Interviewer: The target is bacterial 2-amino-4-hydroxy-6-hydroxymethyldihydropteridine pyrophosphokinase, with this sequence: MEKYQQVFIGLGSNLGDGQANLLAAWQRLGEVAGVSLNRLSSPYKTEPVGLNTEYWFTNAVGEITTSLAPTELLTAMLAIETELGRNRTLTKDRPVDLDLLYYGDLIINSQTLIVPHPQIVNRLFVLAPLAELAPAHLHPVLGRTSFALCNKLRVQTGVERQEWAEQGYRCLSS

The starting minibinder is: MTLRERLMRALAGNPEAAEAYRKAKAQHERLARTRGFTPEQIERGMQNIDEDFLGYAQWLARQ

Designer: Every structure and outcome here is a computed prediction, with no binding measurements behind it.

Interviewer: The first step changes binder leucine 31 to isoleucine and glycine 45 to tyrosine. Leu31 rests on target Pro140, while Gly45 has no regular partner. What's that likely to do to binding?

Designer: Likely diminish it, by the prediction. Ile31 touches target Asp105 and Pro140, and Tyr45 meets target Val141 and Leu142, hydrogen-bonding to the Val141 backbone. Those added contacts don't explain the decline.

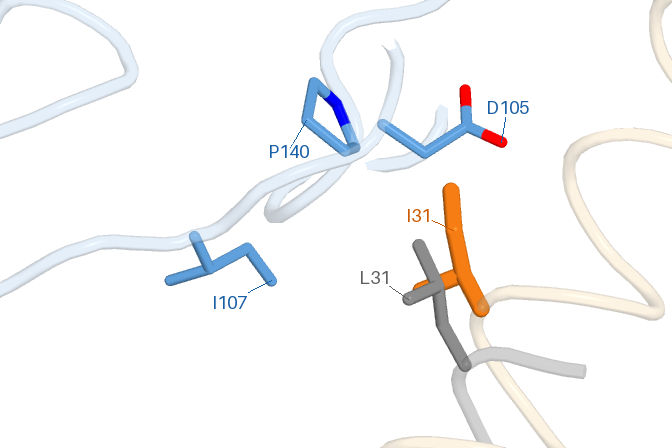
Leucine 31 to isoleucine near target Asp105, Ile107 and Pro140, with the old side chain gray, the new one orange and target residues blue. These views use one predicted model apiece and draw its polar contacts as dashes; a bond that most other predictions lack is treated as absent in the text.

Interviewer: Binder Arg44 sits near the similarly charged target Arg144, and Tyr56 lies against target Pro135 and Phe147. Would arginine 44 to glutamate with tyrosine 56 to leucine make the binder better?

Designer: Probably not; it looks unchanged. Glu44 finds no lasting partner, Leu56 keeps the tyrosine's contacts and adds target Ala136, and binder Asn48 loses its hydrogen bond to Arg144. Relief from repulsion may be offset by losses elsewhere.

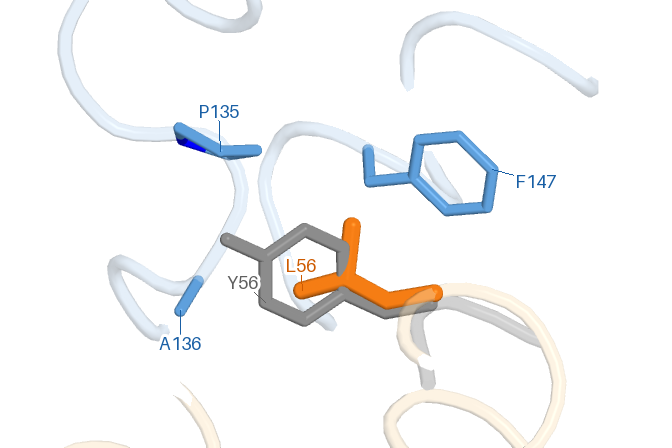
Tyrosine 56 to leucine, with target Pro135, Ala136 and Phe147.

Interviewer: Binder Trp59 leans on target Phe147. Tighter or looser binding after tryptophan 59 to serine?

Designer: Looser, as modelled. Ser59 still reaches Phe147, but a small polar group presumably covers that ring less well.

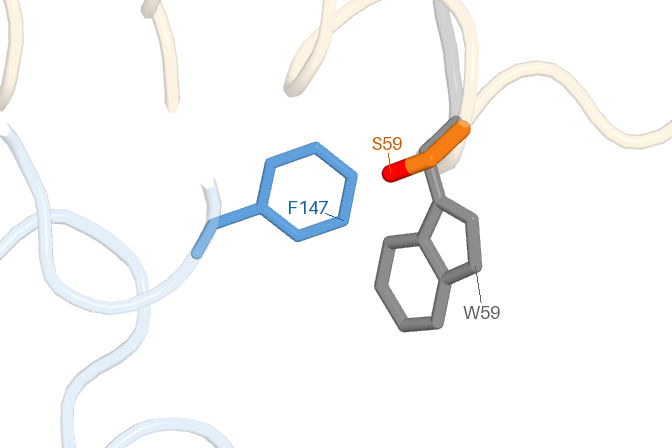
Tryptophan 59 to serine, beside target Phe147.

Interviewer: Binder Glu51 grazes target Arg144. Its neighbor Asp52 nestles against target Arg144, Thr145 and Ala148, with a salt bridge to the arginine and a hydrogen bond to the threonine's backbone. Does glutamate 51 to isoleucine with aspartate 52 to threonine improve or worsen binding?

Designer: It's predicted to worsen it greatly. The binder can't be placed reliably, so new contacts are unknown. Losing the aspartate's interactions is a plausible cause, though either replacement could contribute.

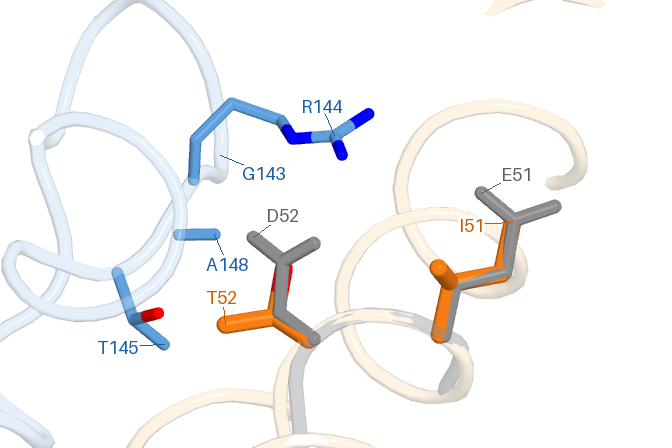
Aspartate 52 to threonine and glutamate 51 to isoleucine, overlaid on the baseline pose, with target Gly143, Arg144, Thr145 and Ala148.

Interviewer: Back at two of the binder's positions near target Arg144, is binding enhanced by arginine 44 to histidine with aspartate 52 to proline?

Designer: No, predicted binding is sharply diminished, again without a trustworthy pose. Proline can't form the salt bridge and may distort the third helix, but its effect isn't isolated here.

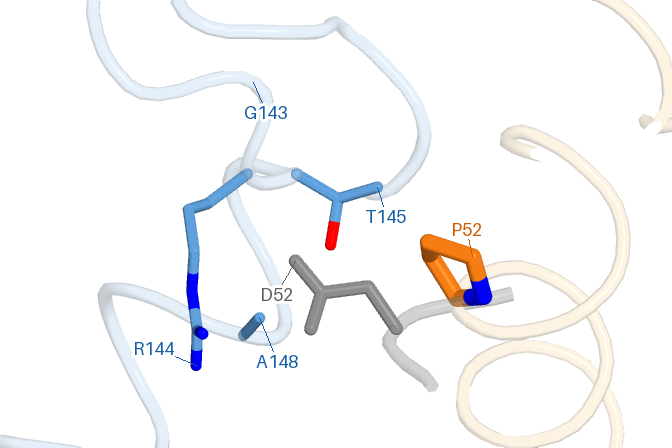
Aspartate 52 to proline, with target Gly143, Arg144, Thr145 and Ala148.

Interviewer: In the binder's second helix, Ala24 touches target Leu138, and Lys25 makes no consistent contact. What are alanine 24 to serine and lysine 25 to valine likely to do to binding?

Designer: They're expected to enhance it, and both enter the baseline. Ser24 keeps Leu138 and hydrogen-bonds to the backbone of target Ala136, while Val25 stays off the target. Binder Gln27 gains hydrogen bonds to target Asp105 and the Leu138 backbone, and binder Arg35 gains one to the target's Pro140 backbone, though binder Asn48 loses its bond to target Arg144. The richer polar network may explain the gain, but the credit belongs to the pair.

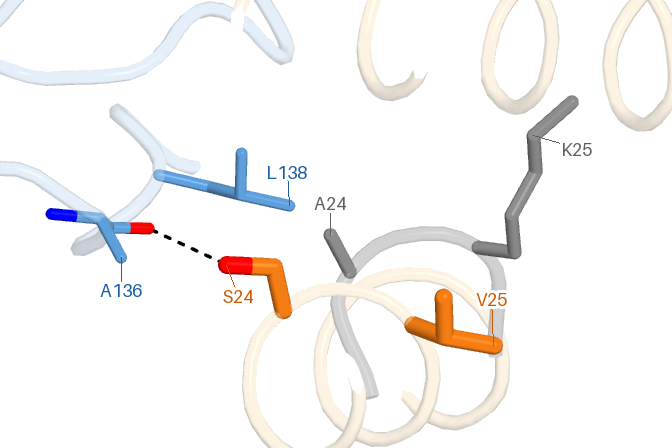
Alanine 24 to serine and lysine 25 to valine, with target Ala136 and Leu138.

Interviewer: Binder Phe53 sits against target Ala136 and Thr145. Would phenylalanine 53 to tryptophan improve on that new baseline?

Designer: Probably not; it looks far worse. Trp53 retains only Ala136, and binder Ser24 comes away from target Leu138. The larger ring may be too bulky for the surfaces to fit closely.

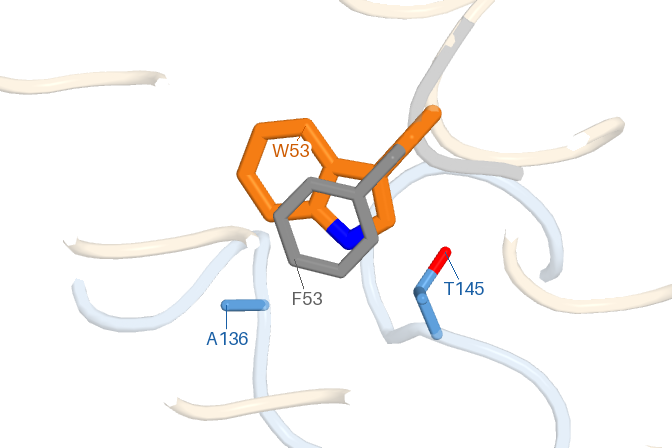
Phenylalanine 53 to tryptophan, with target Ala136 and Thr145.

Interviewer: Binder Ala20 just brushes target Ala136. Tighter or looser after alanine 20 to isoleucine?

Designer: Much looser in the prediction, with no dependable placement. There may be no room here for a branched side chain.

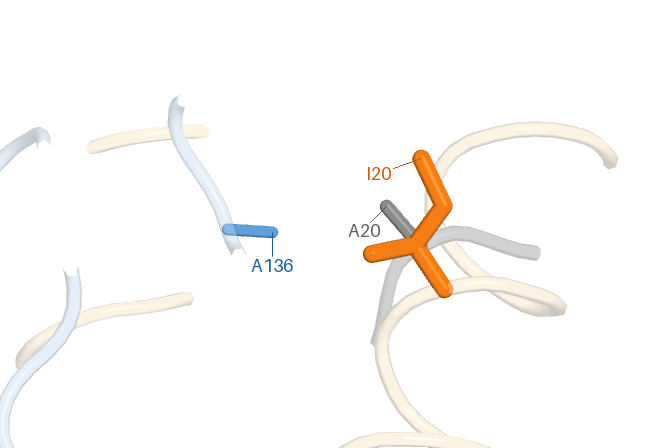
Alanine 20 to isoleucine, beside target Ala136.

Interviewer: Binder Gln27 lies on target Leu138, hydrogen-bonding to its backbone and to target Asp105. Can you tell me whether glutamine 27 to phenylalanine improves or worsens binding?

Designer: It worsens computed binding. Phe27 touches target Asp105, Leu138 and Pro140 but can't make those hydrogen bonds. Binder Ser24 and Asp52 also lose hydrogen bonds, to target Ala136 and Thr145 respectively. Nonpolar contact seems a poor substitute for the amide's pairing.

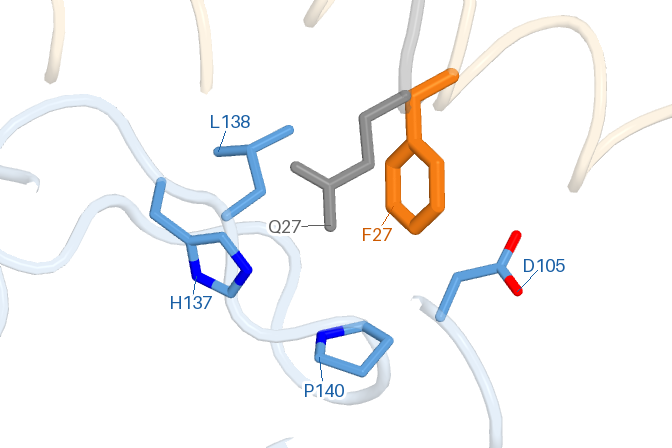
Glutamine 27 to phenylalanine, with target Asp105, His137, Leu138 and Pro140.

Interviewer: Binder Arg30 forms a salt bridge with target Asp105. Is binding enhanced by arginine 30 to glutamate?

Designer: No, it's predicted to fall steeply. Glu30 holds no stable contact, probably because Asp105 repels its negative charge.

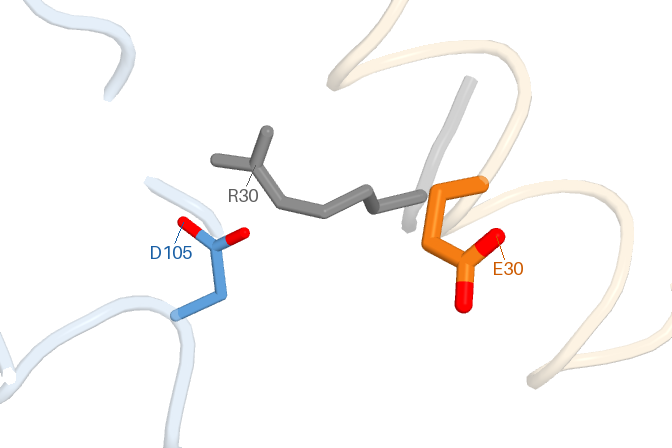
Arginine 30 to glutamate, with target Asp105.

Interviewer: What's glutamine 27 to asparagine likely to do, given the glutamine's bonds to target Asp105 and Leu138?

Designer: Diminish modelled binding a great deal. Asn27 hardly reaches Asp105. The amide remains, but on a side chain one carbon shorter it apparently can't span both partners.

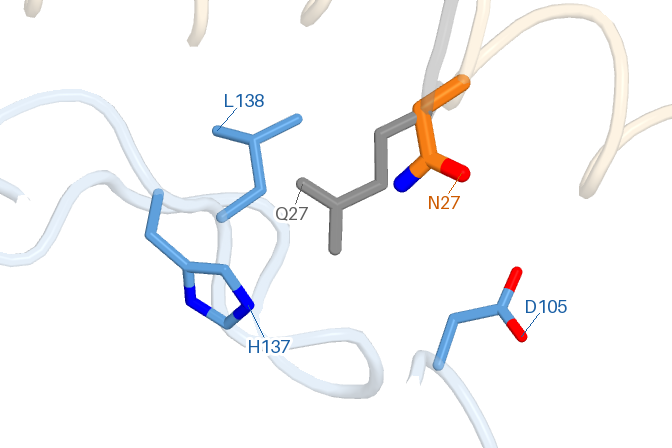
Glutamine 27 to asparagine, with target Asp105, His137 and Leu138.

Interviewer: Binder Ser24 meets target Ala136 and Leu138, and Tyr56 covers target Pro135 and Phe147. Would serine 24 to glutamate with tyrosine 56 to glutamine make the binder better?

Designer: Probably not; it looks much worse, and no convincing pose emerges. Glutamate may crowd the serine's site, and glutamine may suit the nonpolar patch poorly. This step can't separate the two.

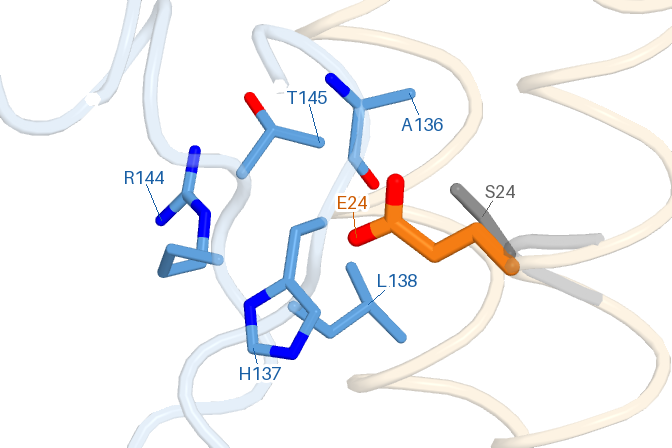
Serine 24 to glutamate, overlaid on the baseline pose, with target Ala136, His137, Leu138, Arg144 and Thr145.

Interviewer: Tighter or looser after arginine 30 to glutamine, at the binder's salt bridge to target Asp105?

Designer: Neither, really, as predicted. Gln30 only skims Asp105, so the bridge looks dispensable. That suggests glutamate's problem is its charge. The baseline keeps arginine.

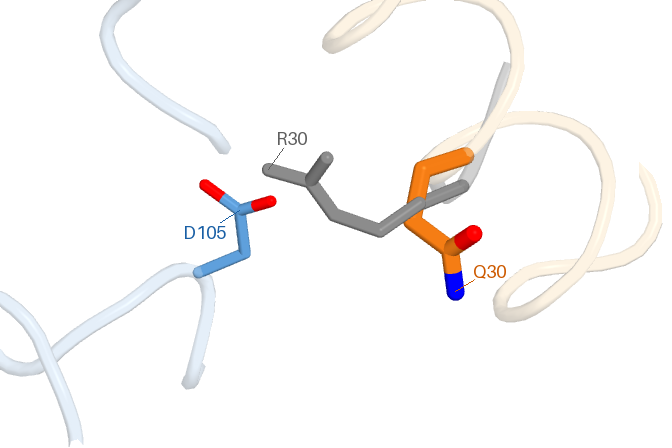
Arginine 30 to glutamine, with target Asp105.

Interviewer: Binder Asn48 rests against target Arg144. Does asparagine 48 to aspartate improve or worsen binding?

Designer: It's expected to worsen it. Asp48 still touches Arg144 but forms no salt bridge despite the opposite charges. The contacts leave the decline unexplained.

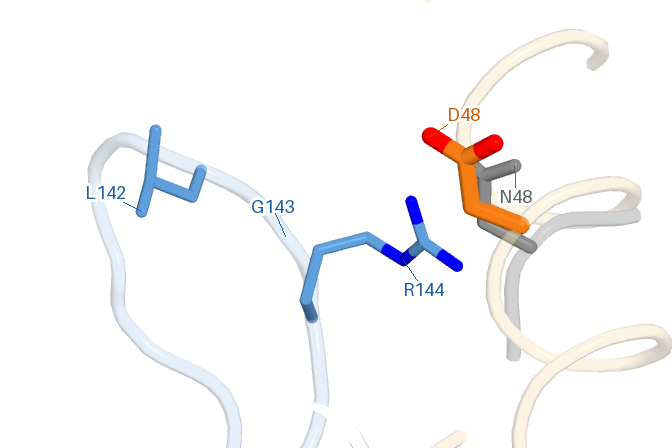
Asparagine 48 to aspartate, with target Leu142, Gly143 and Arg144.

Interviewer: Gly13, in the binder's first helix, has no sustained contact with the target. Is binding enhanced by glycine 13 to valine?

Designer: Yes, predicted binding is enhanced, and Val13 joins the baseline. It doesn't engage the target either, so contacts offer no explanation. Replacing a flexible glycine might steady the binder's fold.

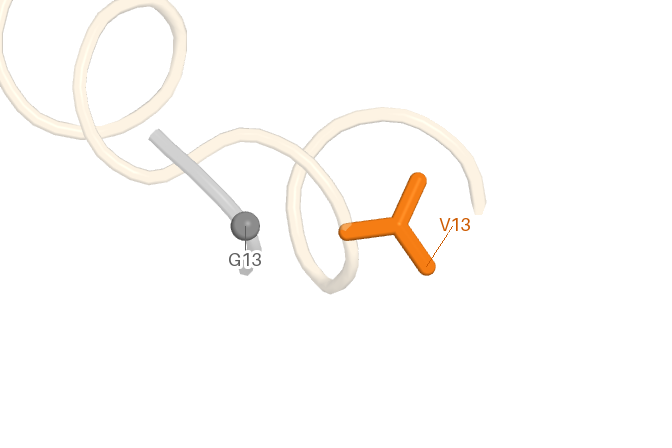
Glycine 13 to valine, with no target residue near enough to draw.

Interviewer: Binder Gln27 still bonds to target Asp105 and Leu138, and Tyr56 lies on target Pro135 and Phe147. What are glutamine 27 to arginine and tyrosine 56 to valine likely to do?

Designer: Greatly diminish computed binding. The binder shifts, leaving Arg27 grazing target Pro140 and Val56 against target Pro135, Ala136, Thr145 and Phe147. Binder Ser24 loses its hydrogen bond, binder Lys23 takes over from Arg30 in bridging to target Asp105, and binder Glu16 approaches the like-charged target Glu63. Disruption of the glutamine's network would fit the earlier steps, though valine may share the blame.

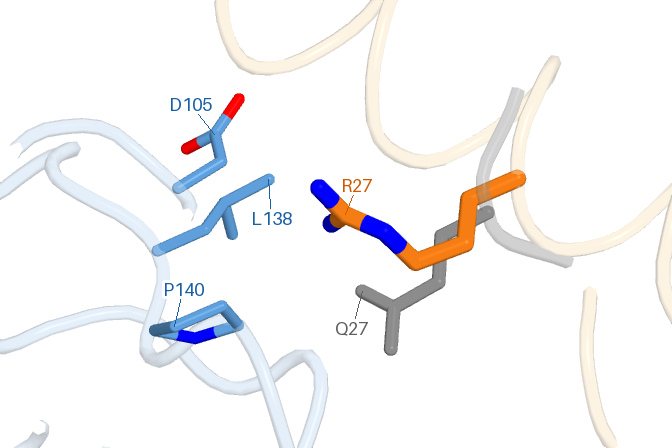
Glutamine 27 to arginine, with the old binder overlaid on the new pose, near target Asp105, Leu138 and Pro140.

Interviewer: Would phenylalanine 53 to isoleucine, where the binder's ring meets target Ala136 and Thr145, make the binder better?

Designer: Probably, yes, and it becomes part of the baseline. Ile53 only brushes Thr145, and binder Asp52 loses a hydrogen bond to that residue, so the contacts don't account for the gain. Taken with tryptophan's result, it suggests less bulk lets the helix sit more comfortably.

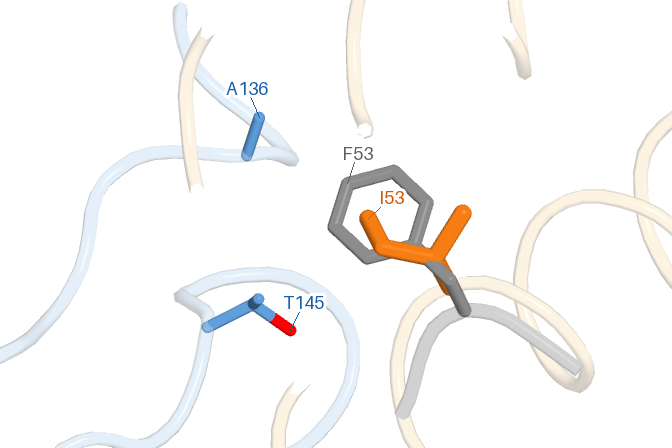
Phenylalanine 53 to isoleucine, with target Ala136 and Thr145.

Interviewer: Binder Lys23 lightly touches target Ala136. Tighter or looser after lysine 23 to methionine?

Designer: Neither, in the prediction. Met23 makes the same glancing contact, suggesting the charge matters little here. Lysine stays.

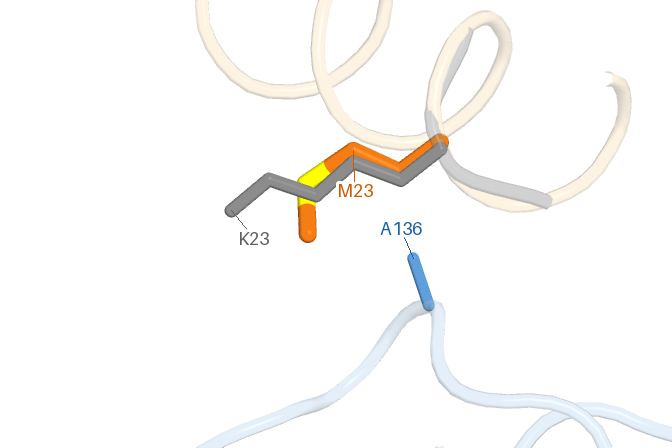
Lysine 23 to methionine, beside target Ala136.

Interviewer: Which design comes out best overall?

Designer: The one carrying Val13, Ser24, Val25 and Ile53. It ranks far above the start and has a confidently predicted interface. Its sequence is: MTLRERLMRALAVNPEAAEAYRKSVAQHERLARTRGFTPEQIERGMQNIDEDILGYAQWLARQ

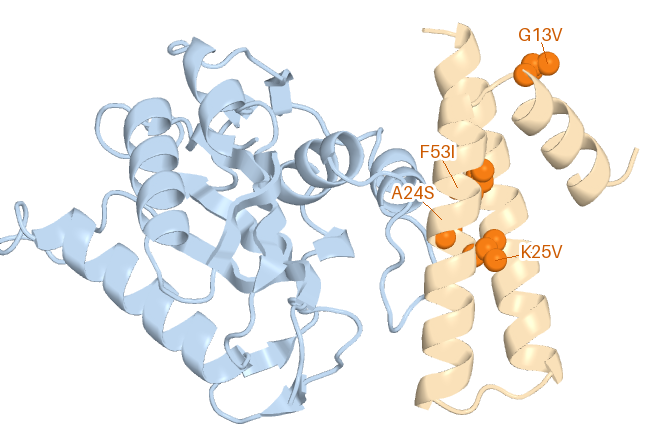
The whole final complex, with the target pale blue, the binder pale orange and side chains that differ from the start as orange spheres.

Interviewer: So what does this target want from a binder?

Designer: The predictions favor two helices laid against its loops. On the binder's second helix, they favor small residues at 20 and 24, with Ser24 bonding to the backbone of target Ala136, and glutamine at 27 to reach target Asp105 and Leu138. Position 30 accepts arginine or glutamine, while Leu31 and Arg35 cover target Pro140 and Ile107.

On the third helix, they favor keeping Glu51 and Asp52 paired with target Arg144, Ile49 on target Leu138, and a moderately sized hydrophobic residue at 53. Target Pro135 and Phe147 appear to want broad nonpolar cover, supplied by binder Tyr56 and Trp59. Away from the interface, valine is preferred to glycine at 13.

They disfavor extra bulk at binder positions 20 and 53, negative charge at 30 and 48, a small polar residue at 59, and replacements at 27 that give up the glutamine's hydrogen bonds.